Biochemist: The target is nucleoside 2-deoxyribosyltransferase from a Nitrososphaerota archaeon: MKKAYLSVPMIANRSLDRARLLAEVIEEAGYKLASPWVVGPIENPDPRVLNVFLRDRKGAESSDVLVADVSAPSTGVGMEIMAAYLAKKRVVLVAKKGSVVSRMLQHMDGRELIEFEDEESMARQLLTTLRRNAPK

The starting antibody Fv is: VH: QVQLVQSGAEVKKPGASVKVSCKASGYTFTEYNMNWVRQAPGQGLEWMGDIFPLIGATQYDKKFQGRVTMTRDTSISTAYMELSRLRSDDTAVYYCARIPPPFEIYNQIDVWGQGTTVTVSS VL: DIQMTQSPSFLSASVGDRVTITCRASQGIENYLAWYQQKPEKAPKRLIYAASNLQSGVPSRFSGSGSGTEFTLTISSLQPEDFATYYCQQFYDKPLTFGQGTKLEIK

Predicted starting complex, target first:
């Protein structure tokens, strides 16, 4: 079973609805979600997770693909994208049209960028992207 | 209160088609896959396929590929399953069900329709 | 496709008995296994999810165990309302396959 790491803003500009839709597309494409906490309740602190950096970095590095919502800036999303990139993993970015996307992400080798108008078009484009092989 | 209400019983002849409806209420219809499961008299449960209502994407068990079509109308929160070229062994109760996906770590509650009996006889 | 094999296919038991039903997956499914109860002319009802977690409102005499390929449903002291057909289902990968069922009847 292939794994996908879903990376979304968790502090500012969090959208549970979008995260859940992205997770649903990931499963529809045949992946197991490696980061299920991104679709959990907003106020769900788990004191047993002693090192969030290590958990999230390992999840991003070890998954077959990273899917990131880059519609708004997030330090955590940026760090997870870099972890997947350095681990030579496929990186797929979704951005709401009109968002300011970092030049670093726009220039990153091998990334696939999806710009979307609405959630239906986001879901369709992501499903199509995940069902085809990564570009070489 | 999440609820799935299906259309009524149907009697069909071999070679015909049947379309069963499933109206959802009490939750955001587009955000959860809808599953179709059938059960022949005296037999076990058989997953037929599902649909992702937001975009209409479907996956079918290969046993039904080519004969089943799952659709939805998001404006009335209703899913449909159509089975064509009916045979007598398609006689079954057909259920729609919301079966939680693997990534649901907090909301693992299944919801089933009441079932629709489809009888195929000459 | 992941095949699910239940045993036994039918079981005769008395009220108060301890009953064990087993389910084997044709490949590893981690803990993505559910147990359902179905009474005649009714839709199935999920009793256990993720191999061992009881659904809300299900009596504590029901328990589930196992991981990987081997899974067990146990009813510690049968009650009259427990006579039904039981199904395992894997929800690891599509198609979401069910076991063939175990019919539990009164002796």
């Amino acid at each position: 079973m292939k794994k996908a790491y879903l990376s979304v803003p968790m502090i500012a500009n969090r959208s549970l609805d979008r995260a859940r839709l992205l997770a649903e597309v990931i499963e529809e494409a045949g992946y197991k979600l490696a980061s299920p906490w991104v679709v959990g309740p907003i106020e769900n602190p788990d004191p047993r997770v002693l090192n969030v950096f290590l958990r999230d970095r390992k999840g991003a590095e070890s998954s077959d693909v990273l899917v990131a919502d880059v519609s708004a800036p997030s330090t955590g999303v940026g760090m997870e994208i870099m972890a997947a990139y350095l681990a030579k993993k496929r990186v797929v970015l979704v951005a709401k049209k009109g968002s300011v996307v970092s030049r670093m992400l726009q220039h990153m080798d091998g990334r696939e960028l999806i710009e979307f108008e609405d959630e239906e078009s986001m879901a369709r484009q992501l499903l199509t992207t995940l069902r085809r092989n990564a570009p070489k | 209160q999440v609820q799935l209400v299906q259309s009524g019983a149907e009697v069909k002849k071999p070679g015909a088609s049947v379309k069963v409806s499933c109206k959802a209420s009490g939750y955001t219809f587009t955000e959860y896959n809808m599953n179709w499961v059938r059960q022949a008299p005296g037999q076990g449960l058989e997953w037929m396929g599902d649909i992702f209502p937001l975009i209409g994407a479907t996956q079918y068990d290969k046993k039904f590929q080519g004969r089943v079509t799952m659709t939805r109308d998001t404006s009335i929160s209703t899913a449909y399953m159509e089975l064509s070229r009916l045979r007598s062994d398609d006689t079954a109760v057909y259920y729609c069900a919301r079966i939680p996906p693997p990534f649901e770590i907090y909301n693992q509650i299944d919801v089933w329709g009441q079932g629709t009996t489809v009888t195929v006889s000459s | 496709d992941i095949q699910m094999t239940q045993s036994p296919s039918f079981l005769s038991a008395s009220v108060g008995d301890r009953v064990t039903i087993t389910c084997r997956a044709s490949q590893g499914i981690e803990n993505y296994l559910a147990w359902y109860q179905q009474k005649p002319e009714k839709a199935p009802k999920r009793l256990i999810y993720a191999a061992s977690n009881l659904q809300s409102g299900v009596p504590s005499r029901f328990s589930g165990s196992g991981s990987g390929t081997e899974f067990t449903l146990t009813i510690s002291s049968l009650q009259p309302e427990d006579f039904a057909t039981y199904y395992c289902q894997q929800f690891y990968d599509k198609p979401l396959t069910f076991g063939q069922g175990t019919k539990l009847e009164i002796k």

Structural biologist: None of these binders has been made or assayed, so every structure and outcome is a prediction.

Biochemist: Numbering each chain sequentially, with H: for heavy, L: for light and no prefix for the target, what does H:F103Y do?

Structural biologist: It is strongly disfavored by the calculation. In CDR-H3, H:Phe103 nestles among Arg20, Ala23, Glu24, Glu27, Leu33 and Val39. Tyrosine yields no reliable binding mode, perhaps because its hydroxyl finds no partner in this partly nonpolar pocket.

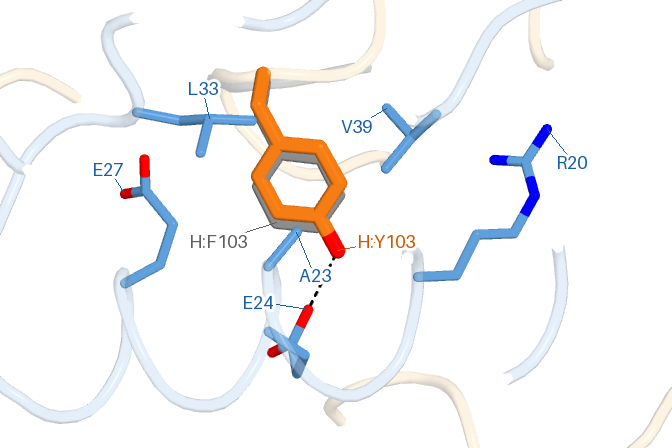
H:F103Y near Ala23, Leu33 and Val39, with the old side chain gray, the new one orange and target residues blue. In every panel, a dashed line is a polar contact in that particular model; the description keeps to bonds found in a majority of the models.

Biochemist: What about H:L54F + L:Y32P?

Structural biologist: Predicted binding is sharply reduced. Originally, H:Leu54 in CDR-H2 touches Leu21 and Glu120, and L:Tyr32 in CDR-L1 rests against Lys32. The variant cannot be placed with confidence. Crowding by phenylalanine or loop distortion by proline could be responsible.

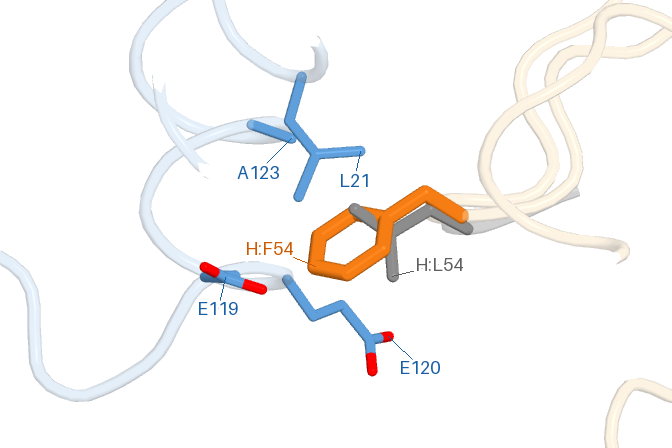
H:L54F, overlaid on the earlier pose, near Leu21, Glu120 and Ala123.

Biochemist: How does H:Y106W fare?

Structural biologist: Predicted binding is essentially unchanged. This CDR-H3 tyrosine lies against Gly40 and Pro41. The larger tryptophan also reaches Val39, but H:Ile55 loses touch with Glu120. Tyrosine stays.

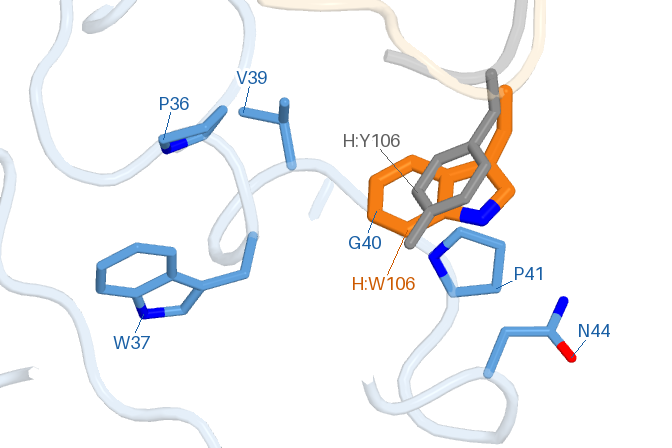
H:Y106W beside Val39, Gly40 and Pro41.

Biochemist: And L:Y32F?

Structural biologist: The calculation finds it about neutral, so it is not kept. Either ring leans on Lys32, suggesting that the hydroxyl is dispensable. Elsewhere, H:Phe52 loses its contact with Leu21, and H:Gln59 a hydrogen bond to Glu28.

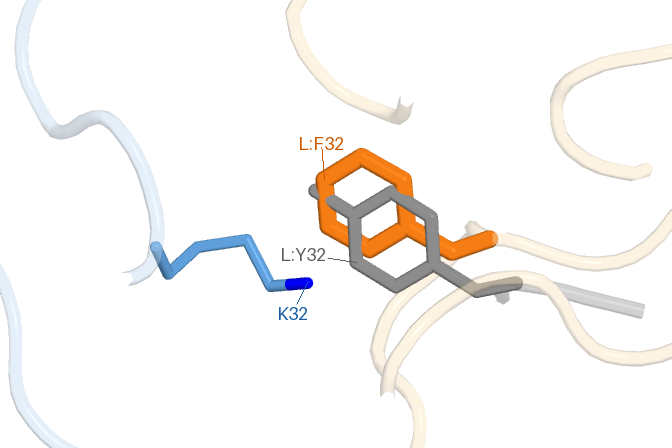
L:Y32F beside the target's Lys32.

Biochemist: What happens with H:P102G?

Structural biologist: That variant is predicted to bind far more weakly. H:Pro102 sits against Glu27, whereas glycine gives no dependable complex. Removing the ring probably costs both contact surface and the rigidity that positions neighboring H:Phe103.

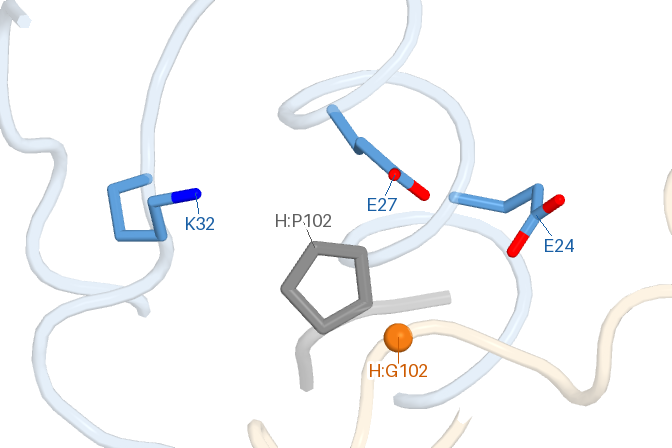
H:P102G, overlaid on the earlier pose, near Glu24, Glu27 and Lys32.

Biochemist: And the pair L:Y32W + L:D93E?

Structural biologist: It is computed to be highly unfavorable. The incumbent has L:Tyr32 against Lys32 and L:Asp93, in CDR-L3, against Met1. Both replacements are larger and may fit poorly, but the variant's placement is too uncertain to tell, and neither can be blamed alone.

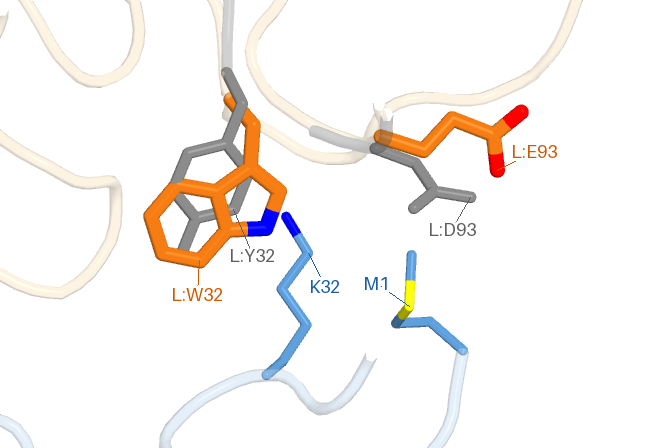
L:Y32W + L:D93E with the target's Met1 and Lys32.

Biochemist: What does H:Y32H do?

Structural biologist: It leaves predicted binding about where it was. Histidine preserves this CDR-H1 residue's packing against Arg20 and adds a hydrogen bond to it. An exposed bond competes with water, which may be why the incumbent stands.

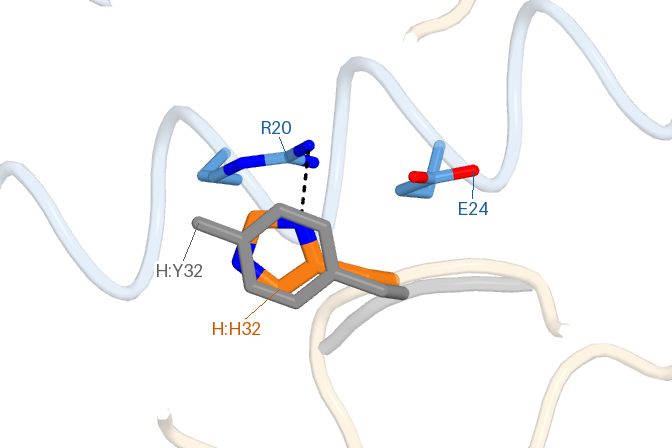
H:Y32H near Arg20 and Glu24.

Biochemist: How about H:E31D + H:Y106T?

Structural biologist: The calculation heavily disfavors it. H:Glu31, in CDR-H1, touches Leu21 and hydrogen-bonds through its backbone to Arg20, close to the like-charged Asp17. The variant has no trustworthy pose. Aspartate retains the charge with less reach, and threonine removes the ring covering Gly40 and Pro41; either could matter.

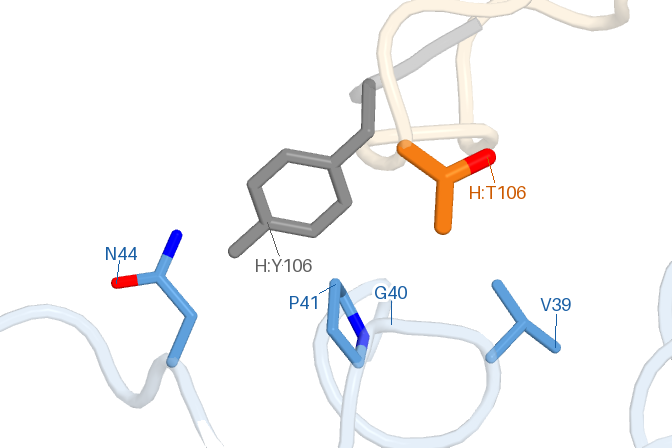
H:Y106T beside Val39, Gly40 and Pro41.

Biochemist: What about H:A57V?

Structural biologist: It is predicted to bind more tightly and becomes the incumbent. Alanine at this CDR-H2 position touches only Glu28, while valine also reaches Leu127. That hydrophobic contact plausibly helps offset the hydrogen bonds to Glu28 lost by H:Asn33 and H:Gln59. H:Tyr32 also gains a hydrogen bond to Arg20.

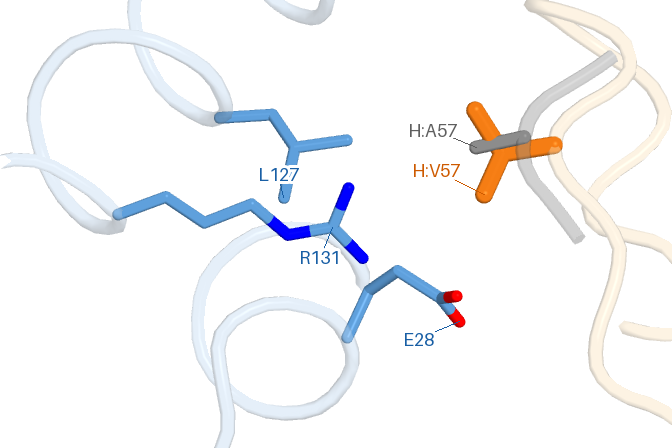
H:A57V near Glu28, Leu127 and Arg131.

Biochemist: And H:N107D?

Structural biologist: Predicted binding is greatly reduced, with no convincing complex. H:Asn107 in CDR-H3 has no persistent target contact, so contacts do not explain this. An added negative charge might disturb the loop or be repelled by the acidic site.

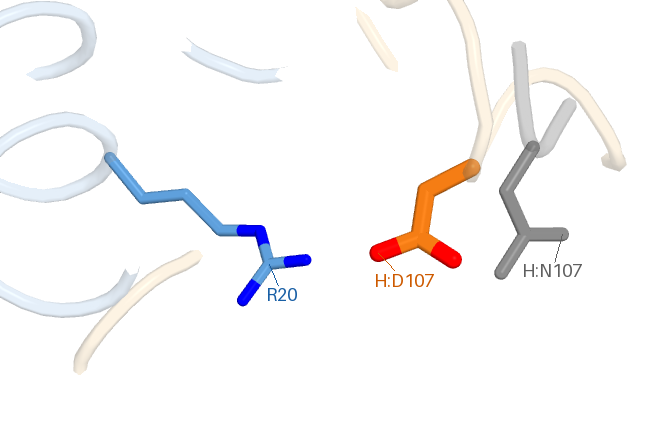
H:N107D with the target's Arg20.

Biochemist: What comes of H:V57I?

Structural biologist: It is computed to be very unfavorable, so valine stays. Isoleucine holds on to Leu127 but loses Glu28. H:Tyr32 drops its hydrogen bond to Arg20, while H:Asn33 gains one to Glu24. These shifts hardly account for so large an effect, though room for an extra carbon may be limited.

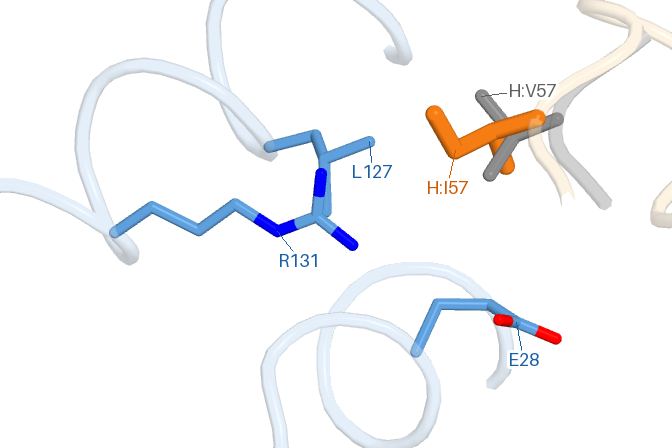
H:V57I near Glu28, Leu127 and Arg131.

Biochemist: How does H:E31H + H:F103R compare?

Structural biologist: Predicted binding is roughly level, and neither mutation is kept. H:His31 removes the like-charge pairing with Asp17 and hydrogen-bonds to Glu119 instead of Arg20. H:Arg103 forms salt bridges with Glu24 and Glu27 and still touches Ala23 and Leu33, but gives up Arg20 and Val39. H:Val57 also loses Leu127. Gains and losses may cancel.

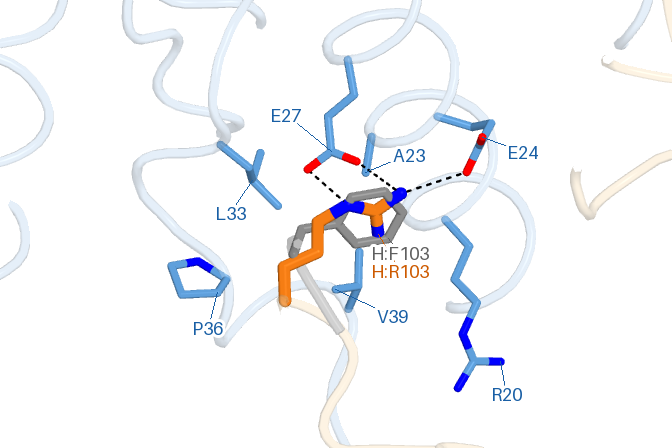
H:F103R among Ala23, Glu24, Glu27 and Leu33.

Biochemist: What about H:P101R?

Structural biologist: The calculation favors it, making it the new incumbent. Proline at this CDR-H3 position only grazes Arg20 and Glu24. Arginine lies along Glu24 and Glu27 and forms salt bridges with Glu24 and Glu28. A long, positive side chain appears to suit this acidic helix face. H:Phe103 also gains a backbone hydrogen bond to Glu27, though it slips off Val39.

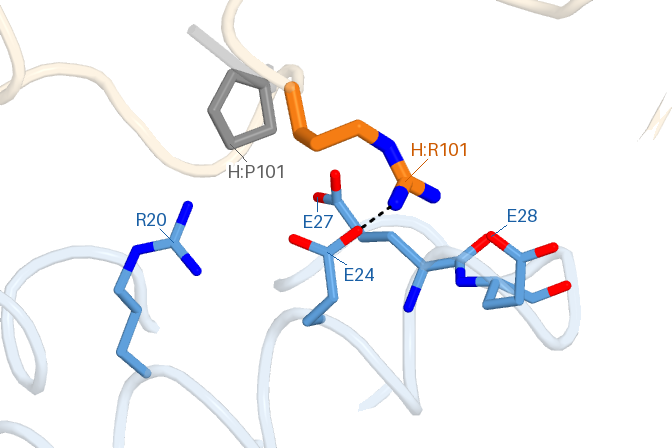
H:P101R near Glu24, Glu27 and Glu28.

Biochemist: And H:E31N + L:N31K?

Structural biologist: Predicted binding is improved, and both mutations carry forward. H:Asn31 keeps the backbone bond to Arg20 and the contact with Leu21, without placing a negative charge near Asp17 and Glu119. In CDR-L1, neither L:Asn31 nor L:Lys31 consistently touches the target. Relieved repulsion is a plausible reason, but lysine could contribute at a distance, and the effects cannot be separated.

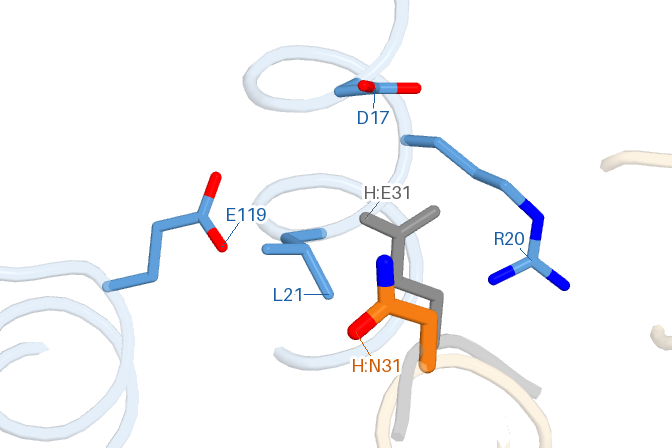
H:E31N near Asp17, Arg20, Leu21 and Glu119.

Biochemist: What does H:F103W do?

Structural biologist: It is computed to make little difference, so phenylalanine remains. Tryptophan fills the same pocket and adds a hydrogen bond to Glu24. Perhaps offsetting that, H:Asn31 and H:Tyr32 lose their contacts with Arg20, and H:Val57 parts from Glu28.

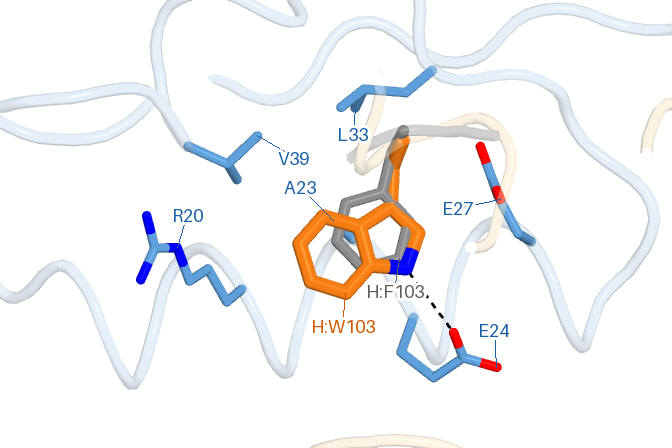
H:F103W among Arg20, Glu24, Leu33 and Val39.

Biochemist: Which design comes out best overall?

Structural biologist: The one carrying H:E31N + H:A57V + H:P101R + L:N31K, which has a confidently modelled interface and is predicted to bind far more tightly than the start: VH: QVQLVQSGAEVKKPGASVKVSCKASGYTFTNYNMNWVRQAPGQGLEWMGDIFPLIGVTQYDKKFQGRVTMTRDTSISTAYMELSRLRSDDTAVYYCARIPRPFEIYNQIDVWGQGTTVTVSS VL: DIQMTQSPSFLSASVGDRVTITCRASQGIEKYLAWYQQKPEKAPKRLIYAASNLQSGVPSRFSGSGSGTEFTLTISSLQPEDFATYYCQQFYDKPLTFGQGTKLEIK

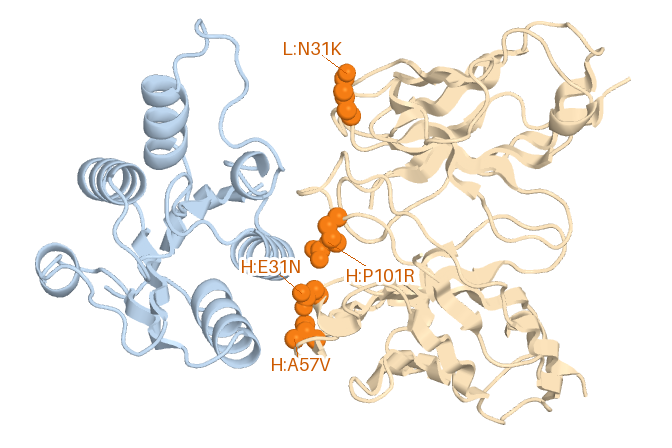
The final complex, with the target pale blue, the binder pale orange and the mutated side chains as orange spheres.

Biochemist: So what does this target want from a binder?

Structural biologist: The predictions favor positive charge facing its acidic helix. In the final model, H:Arg101 pairs with Glu24, Glu27 and Glu28, and L:Lys94 with Glu28. Negative charge has a place at H:Glu104, opposite Arg20, while neutral H:Asn31 is favored near Asp17 and Glu119, at least alongside L:Lys31.

They also favor closely fitted nonpolar side chains. H:Phe52, H:Leu54 and H:Ile55 cover Val25, Leu21 and Ala123, respectively, and H:Val57 reaches Leu127, outperforming both alanine and isoleucine. H:Phe103 occupies the pocket by Leu33, which tolerates tryptophan, and also arginine when accompanied by H:E31H.

They argue against tyrosine at H:103, glycine in place of H:Pro102 and aspartate at H:107. The disfavored pairs suggest caution at H:54, H:106, L:32 and L:93, without singling out a mutation. A larger ring or an extra hydrogen bond does not by itself ensure tighter predicted binding.